Engineer: The target is a bacterial heme-binding protein: MLELHSLGLEEAMQAIAAGEAAAARLGLPMAFAVADVSAELIAATRMDGGHPRLLRHSIRKAYTSATMCRNTLWFRRDLEDRLGNLEQWGDPELTTLPGGLVVRSDRGFVGAVGASGGGDKDEEVAHIMVRAMGFEPLIDPRGPAGPES
The starting antibody Fv, numbered sequentially along each chain, is: VH: DVQLQESGPSLVKPSQTLSLTCSVTGDSRTFVYWSWIRKFPGNRLEYMGFVDSNGRTYYNPSLKSRISITRDTSKNQYYLDLNSVTTEDTATYYCANGQLTYWGQGTLVTVSA VL: DIVLTQSPATLSVTPGNSVSLSCRASQSISSFLHWYQQKSHESPRLLIKYADELDSGIPSRFSGSGSGTDFTLSINSVETEDFGMYFCQQFYDAPFTFGGGTKLEIK

Predicted starting complex, target first:
């Protein structure tokens, strides 16, 4: 019997509200997305003044992080190191842009978030979104000197 | 709230394995990384590594294959093993969560003959 | 590894005066920097999260600023309990690294 733990609408709306507040403090119109444990979209928003592509990017970041079970920065590095190139995966919804974060609990993977429109601040805003749901944001364990088997 | 507490020997001989336990009490349901840090004499701090909720590990390259971090979820404990220690491994050892926002009180481990 | 350089190494101050402590990163770390206070025989105490977010229970005389490579911890009207070591720490990329510390001491 399979038991799943997932983000729901309540968590998604908490994350989005925090992302919008962070974007307002930065003075940047941004877009946000939250995906569940199955990589299905729960909610997505775009602030007024944000280019429509920002919403698409946020959705793809959340989708990628949930589907690949890793932050979009990890996915980019893993492609460079060992997973081949993006074309080989054959999924046009995958992205390597920063700002997609997995969400995990002590019970394992529960979903993902995505943030776009902040440039270098996308990652920071995505961290704020994860913390707002009450979870610890994951740091890439395979940074420049990542683990070897 | 959440509390972390280190335990283990305070004295280890060179070439032996340093083994420490971190016990976690309180509500740690949001923790996903469990980290070890050490502070050398002279106030230098070094991040040693972590274990995550899936059992995956990250180890600082400076420690290479000498380090092992493991977790027992049934006891809400995690462990540091540091092999082949030298006097240069004398330090205060701390356990912490992944964002280093919660720290244990630390335990001094001296490596000497 | 990302190197964090703290300056000055020692800062002597008369209580009541204000001070600023510097932390400089060898590459951009966005705002992924924490500030800690450590007094003798104690564990590090988190002061500032994410460069500028005051941790719960920390007096408002502490503040943080900066992004990218240059970060500042400010203490307005230093009190006697503020003397001790101060460390910055980056969590942008592993391994996480710490600055060498600034000792705040009574003048």
């Amino acid at each position: 019997m399979l038991e799943l733990h997932s983000l729901g609408l309540e968590e998604a709306m908490q994350a989005i509200a925090a992302g919008e507040a962070a974007a307002a403090r930065l003075g940047l119109p941004m877009a946000f997305a939250v995906a569940d444990v199955s990589a299905e979209l729960i909610a997505a928003t775009r602030m007024d003044g944000g280019h429509p592509r920002l919403l698409r990017h946020s959705i793809r970041k959340a989708y990628t992080s949930a589907t690949m079970c890793r932050n979009t920065l990890w996915f980019r590095r893993d492609l460079e190191d060992r997973l081949g190139n993006l074309e080989q995966w054959g999924d046009p919804e995958l992205t390597t842009l920063p700002g997609g974060l997995v969400v995990r609990s002590d019970r394992g993977f529960v979903g993902a978030v995505g943030a776009s429109g902040g440039g270098d601040k996308d990652e920071e805003v995505a961290h704020i979104m994860v913390r707002a749901m009450g979870f610890e944001p994951l740091i890439d364990p395979r940074g420049p000197a990542g683990p070897e088997s | 709230d959440v509390q972390l507490q280190e335990s283990g020997p305070s004295l280890v001989k060179p070439s032996q394995t340093l083994s420490l336990t971190c016990s976690v009490t309180g509500d740690s349901r949001t923790f996903v990384y469990w980290s070890w840090i050490r502070k050398f004499p002279g106030n230098r701090l070094e991040y040693m590594g972590f274990v995550d909720s899936n059992g995956r590990t990250y180890y600082n390259p400076s420690l290479k294959s000498r380090i092992s971090i493991t977790r027992d979820t049934s006891k809400n404990q995690y462990y540091l093993d540091l092999n082949s220690v030298t006097t240069e491994d004398t330090a205060t050892y701390y356990c912490a969560n992944g964002q280093l926002t919660y720290w244990g009180q630390g335990t001094l481990v001296t490596v000497s003959a | 590894d990302i190197v964090l350089t703290q300056s000055p190494a020692t800062l002597s101050v008369t209580p009541g005066n204000s001070v600023s402590l510097s932390c400089r990163a060898s590459q951009s770390i966005s705002s992924f920097l924490h500030w800690y206070q450590q007094k003798s025989h104690e564990s590090p105490r988190l002061l500032i999260k994410y460069a500028d977010e005051l941790d719960s229970g920390i007096p408002s005389r502490f503040s943080g600023s900066g992004s990218g490579t240059d970060f500042t911890l400010s203490i307005n009207s230093v009190e006697t309990e503020d003397f001790g070591m101060y460390f910055c720490q980056q969590f942008y990329d592993a391994p996480f690294t710490f600055g060498g510390g600034t000792k705040l001491e009574i003048k």

Analyst: All structures and binding effects here come from prediction, not laboratory measurement.

Engineer: In the first trial, does light-chain D93F tighten or loosen binding?

Analyst: Seemingly neither, in the prediction. The starting design has no reliable pose, so Asp93 has no contacts to compare. Phe93 in CDR-L3 rests against target Arg142 through Ala145, but with no apparent benefit. Asp93 stays.

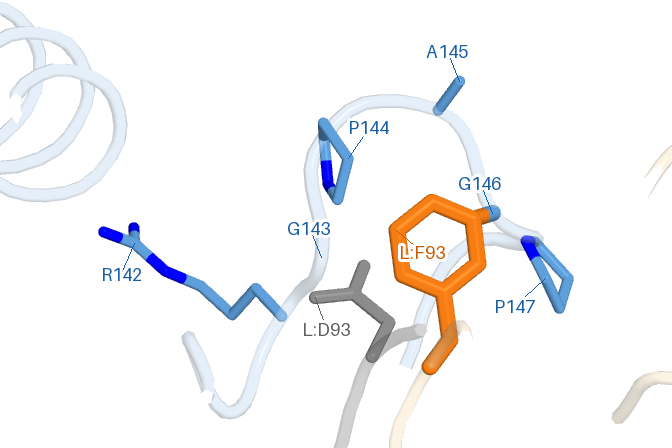
Light-chain D93F near target Arg142 to Pro147, with the old side chain gray, the new one orange and target residues blue. Each close-up shows one of several predicted models, with close polar atoms joined by dashes; only those that persist from model to model count as bonds in the text.

Engineer: Would you expect light-chain S31L to improve, impair or maintain binding?

Analyst: It is predicted to impair it. A small hydroxyl in CDR-L1 becomes a larger hydrocarbon, but neither version docks convincingly, so contacts cannot say why. Ser31 stays.

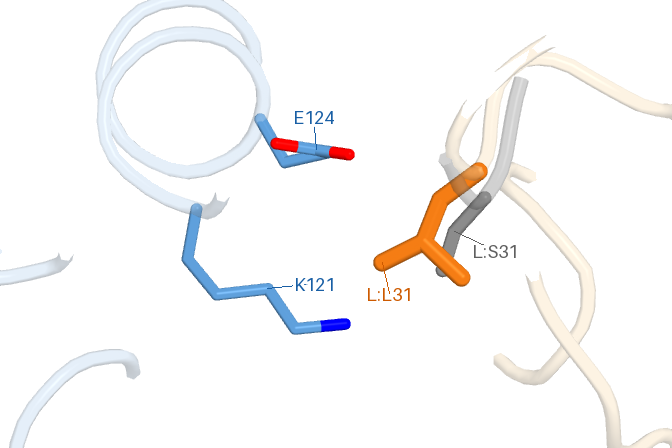
Light-chain S31L with target Lys121 and Glu124.

Engineer: How does light-chain Y50W compare with the baseline?

Analyst: Its predicted binding is weaker. Tryptophan enlarges this CDR-L2 ring and removes its hydroxyl. The pose remains uncertain, leaving the cause open, and Tyr50 is kept.

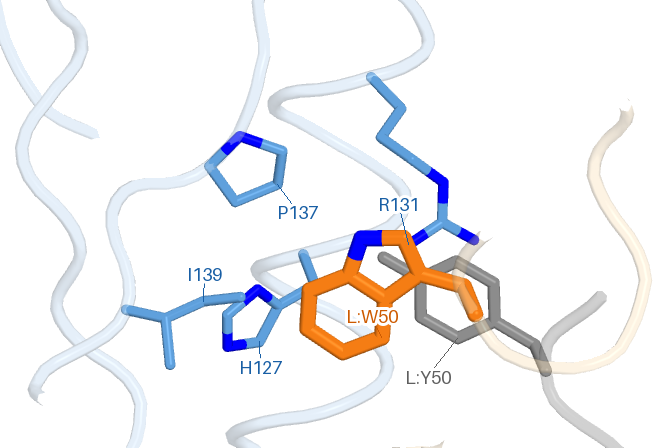
Light-chain Y50W with target His127, Arg131, Pro137 and Ile139.

Engineer: Is binding tighter or looser with light-chain F91Y?

Analyst: Looser, by the look of the prediction. This adds just a hydroxyl in CDR-L3, and again there is no dependable pose to interpret. Phe91 remains.

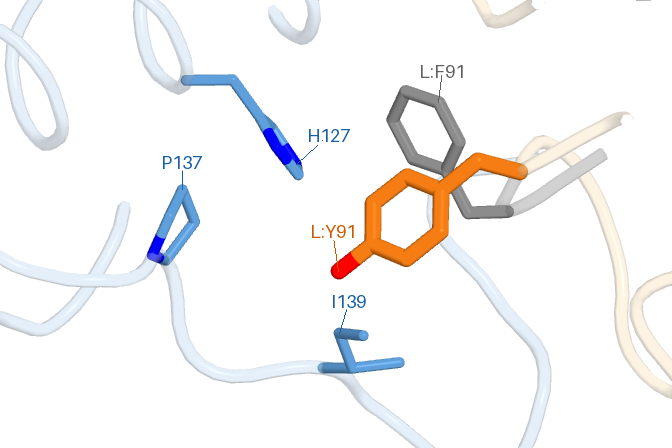
Light-chain F91Y with target His127, Pro137 and Ile139.

Engineer: What is your estimate for heavy-chain Y33Q?

Analyst: Predicted binding improves greatly. With Tyr33 in CDR-H1, the placement was unresolved. Gln33 now packs against target Leu138 and Ile139 and hydrogen-bonds to the Ile139 backbone. A slimmer, flexible amide probably suits this loop because it can lie against the hydrophobic side chains while reaching a polar backbone group. This becomes the baseline.

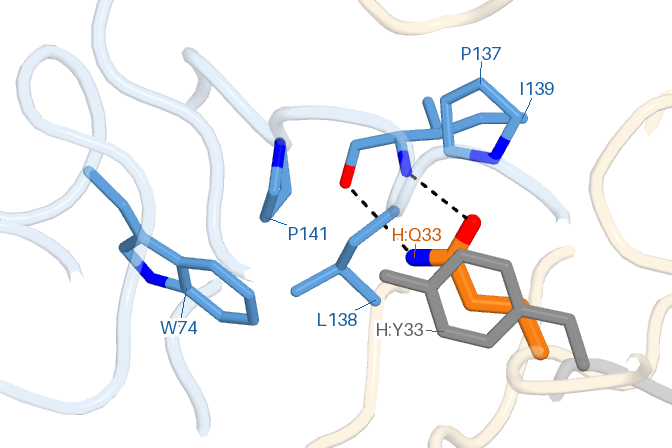
Heavy-chain Y33Q with target Pro137, Leu138, Ile139 and Pro141.

Engineer: How does heavy-chain G98Y bind relative to that?

Analyst: More weakly, according to the model. Gly98 in CDR-H3 hydrogen-bonds through its backbone to target Glu136. Tyr98 keeps that bond, packs on Leu138 and Ile139, and bonds to the Ile139 backbone. However, heavy-chain Gln33 loses its own bond there, and heavy-chain Arg29 leaves target Asp106. The ring seems to compete for a spot that is already well served. Gly98 stays.

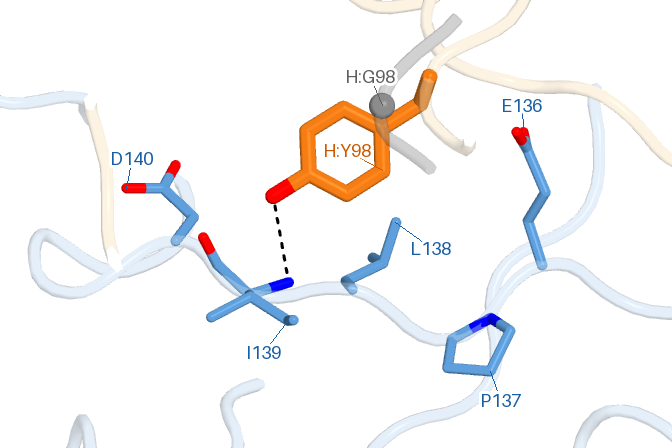
Heavy-chain G98Y with target Glu136 through Asp140.

Engineer: Does light-chain S30I tighten or loosen things?

Analyst: It tightens modelled binding. Ser30 in CDR-L1 only grazes target Asp120, whereas Ile30 packs against it, plausibly because the larger branched side chain fills a gap. The pose also shifts, bringing light-chain Glu53 near the like-charged target Glu124 and separating heavy-chain Arg29 from target Asp106, so the gain may not be purely local. Ile30 joins the baseline.

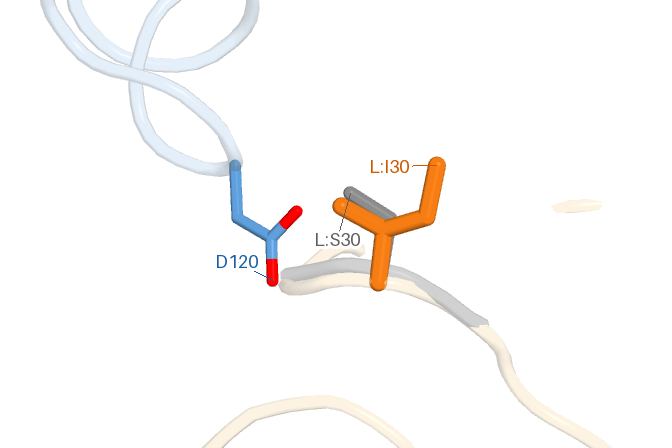
Light-chain S30I beside target Asp120, with the old binder laid onto the new pose.

Engineer: Should heavy-chain F31D improve, impair or maintain binding?

Analyst: It is expected to impair it severely. Phe31 in CDR-H1 lies against target Glu136, which Asp31 hardly reaches. Replacing a broad ring with a negative charge beside another acid probably drives the accompanying shift in pose. Heavy-chain Asp52 and Ser53 lose their bonds to target Arg104, and heavy-chain Asn97 comes off Glu136. Light-chain Phe32 and Tyr50 gain contacts with the target helix, evidently too little to compensate. Phe31 is retained.

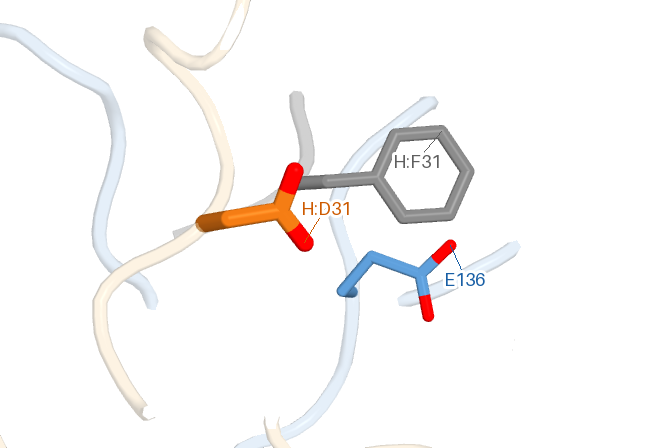
Heavy-chain F31D with target Glu136.

Engineer: How does light-chain E53Q fare against the baseline?

Analyst: It binds more weakly in the prediction. Glu53 in CDR-L2 sits near target Glu124, packs on Ile128 and forms a salt bridge with Arg131. Gln53 keeps the packing and turns the repulsion into a hydrogen bond with Glu124, but gives up the bridge. That charge pair appears to be worth more than relieving the repulsion, so Glu53 stays.

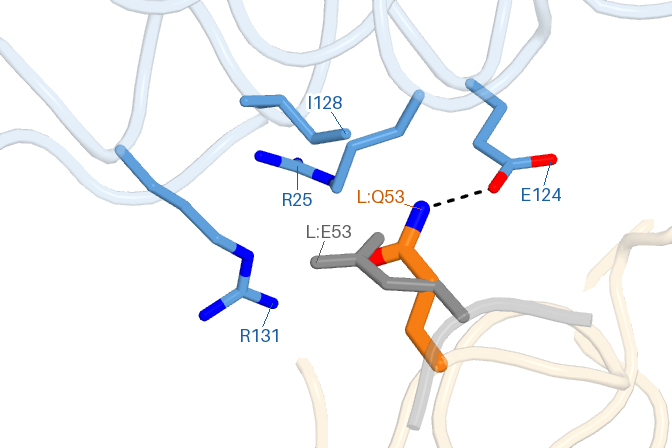
Light-chain E53Q with target Glu124, Ile128 and Arg131.

Engineer: With heavy-chain G98R, is binding tightened or loosened?

Analyst: Sharply loosened, the model suggests. In the current pose Gly98 only brushes target Glu136 and Ile139. Arginine might look like a partner for the acid, yet with it the antibody no longer has a trustworthy placement. Together with the tyrosine result, this suggests little tolerance for bulk, or a need for glycine's backbone flexibility. Gly98 is kept.

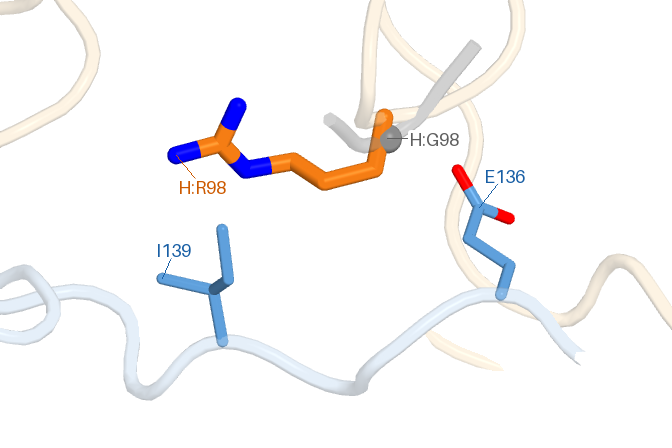
Heavy-chain G98R with target Glu136 and Ile139.

Engineer: What would you estimate for heavy-chain Y58W?

Analyst: It likely impairs binding, going by the prediction. Tyr58 in CDR-H2 packs on target Pro141, whereas Trp58 loses that contact and merely skims Arg142. Aromatic faces pair well with proline, but the larger ring apparently cannot sit the same way. Tyr58 remains.

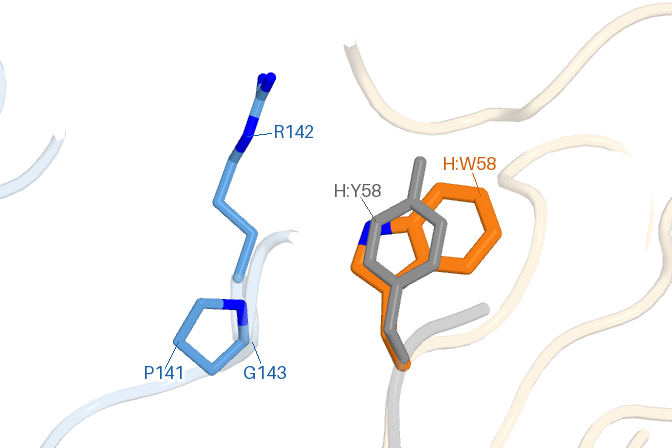
Heavy-chain Y58W with target Pro141, Arg142 and Gly143.

Engineer: And how does heavy-chain S53G compare?

Analyst: Its computed binding is weaker than the baseline's. Ser53 in CDR-H2 hydrogen-bonds to Arg104 on a target strand, while Gly53 scarcely contacts it. Losing the hydroxyl that accepts arginine's hydrogen bond is the likely cost. Ser53 stays.

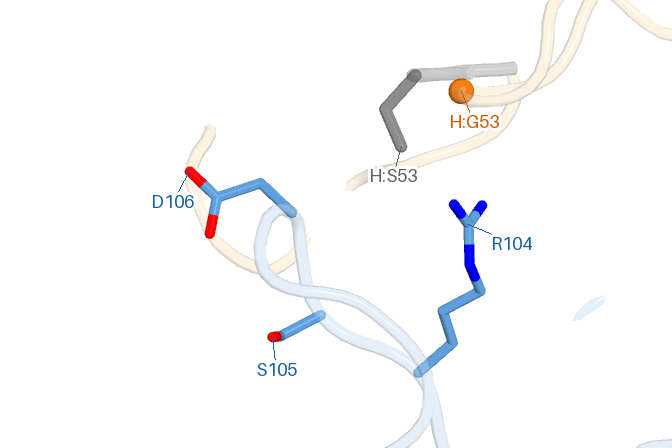
Heavy-chain S53G with target Arg104, Ser105 and Asp106.

Engineer: Does light-chain Y92R make binding tighter or looser?

Analyst: Tighter, as predicted. Tyr92 in CDR-L3 packs on target Leu73, and Arg92 instead forms a salt bridge with Glu123. Light-chain Ile30 gains packing on target Lys121, while light-chain Ser31 and Phe32 engage Glu124. Some packing is lost: heavy-chain Asn97 on target Glu136, heavy-chain Gln99 on Ile139, and light-chain Tyr50 on Glu124. The positive charge probably helps seat the light chain on this acidic stretch of helix. Arg92 is carried forward.

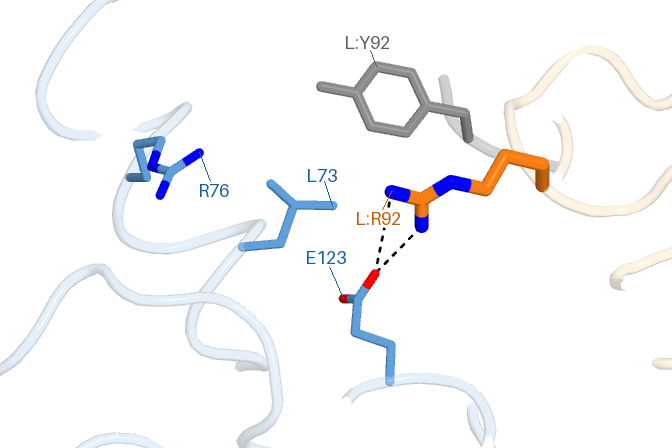
Light-chain Y92R with target Leu73, Arg76 and Glu123.

Engineer: Would heavy-chain T57N improve, impair or maintain binding?

Analyst: It is expected to roughly maintain it. Thr57 in CDR-H2 has only glancing contact with target Pro141 and Gly143, and Asn57 has equally little with Pro144. Swapping polar residues at the rim seems to matter little. The baseline keeps Thr57.

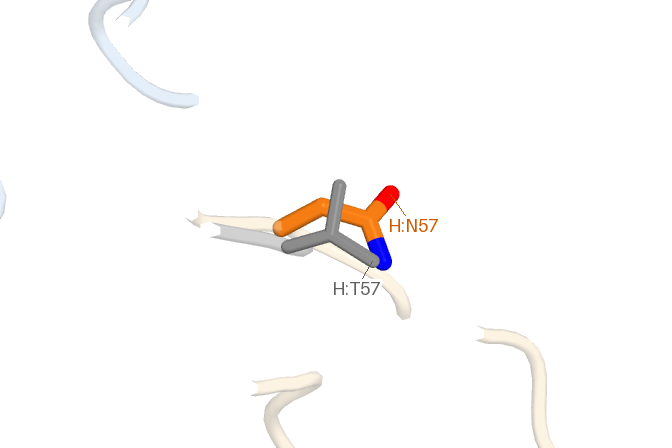
Heavy-chain T57N, with no target residue close enough to be drawn.

Engineer: How does heavy-chain Q99M bind compared with the baseline?

Analyst: More tightly, in the model. Gln99 in CDR-H3 packs on target Glu136, bonds to it through its own backbone, and hydrogen-bonds to the Pro137 backbone. Met99 keeps both Glu136 contacts and trades the Pro137 bond for packing on that proline. Heavy-chain Asn97 also regains its packing on Glu136. A flexible nonpolar side chain seems to suit the proline surface better than an amide. Met99 is adopted.

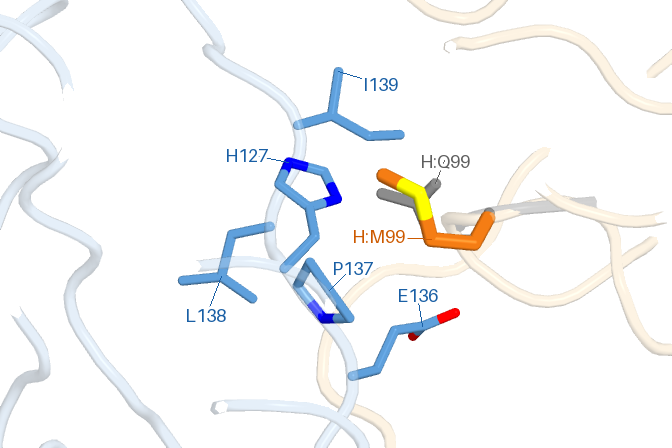
Heavy-chain Q99M with target His127 and Glu136 through Ile139.

Engineer: Which design comes out best overall?

Analyst: The one combining heavy-chain Y33Q and Q99M with light-chain S30I and Y92R. Its predicted binding is far better than the start's, and its interface is modelled with confidence.
Its sequence is: VH: DVQLQESGPSLVKPSQTLSLTCSVTGDSRTFVQWSWIRKFPGNRLEYMGFVDSNGRTYYNPSLKSRISITRDTSKNQYYLDLNSVTTEDTATYYCANGMLTYWGQGTLVTVSA VL: DIVLTQSPATLSVTPGNSVSLSCRASQSIISFLHWYQQKSHESPRLLIKYADELDSGIPSRFSGSGSGTDFTLSINSVETEDFGMYFCQQFRDAPFTFGGGTKLEIK

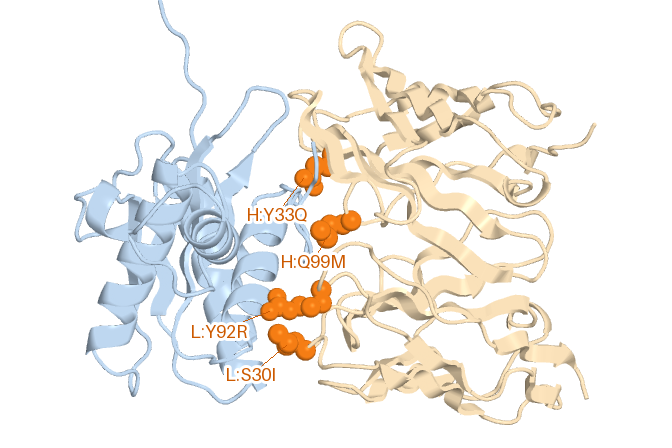
The whole final complex, with the target pale blue, the binder pale orange and side chains that differ from the start as orange spheres.

Engineer: So what does this target want from a binder?

Analyst: The predictions favor a heavy chain fitted closely to the target loop from Glu136 to Pro141. That means an amide at heavy-chain 33 to reach the Ile139 backbone, a flexible nonpolar residue at 99 against Pro137, a ring at 31 against Glu136, tyrosine at 58 and glycine at 98. Target Arg104 is met by an acid and a hydroxyl, heavy-chain Asp52 and Ser53.

On the light chain they favor complementary charges, with Arg92 facing target Glu123 and Glu53 facing Arg131, plus hydrophobic Ile30 against Asp120 and Lys121. Residues retained while the pose was still uncertain also take part in the final model: light-chain Ser31 hydrogen-bonds to target Lys121 and Glu124, Tyr50 to His127, and Asp93 pairs with Arg77.

They disfavor bulk at heavy-chain 98, an acid at heavy-chain 31, removing the heavy-chain Ser53 hydroxyl and neutralizing light-chain Glu53. None of the aromatic enlargements tried, at heavy-chain 58 or light-chain 50 and 91, is predicted to help.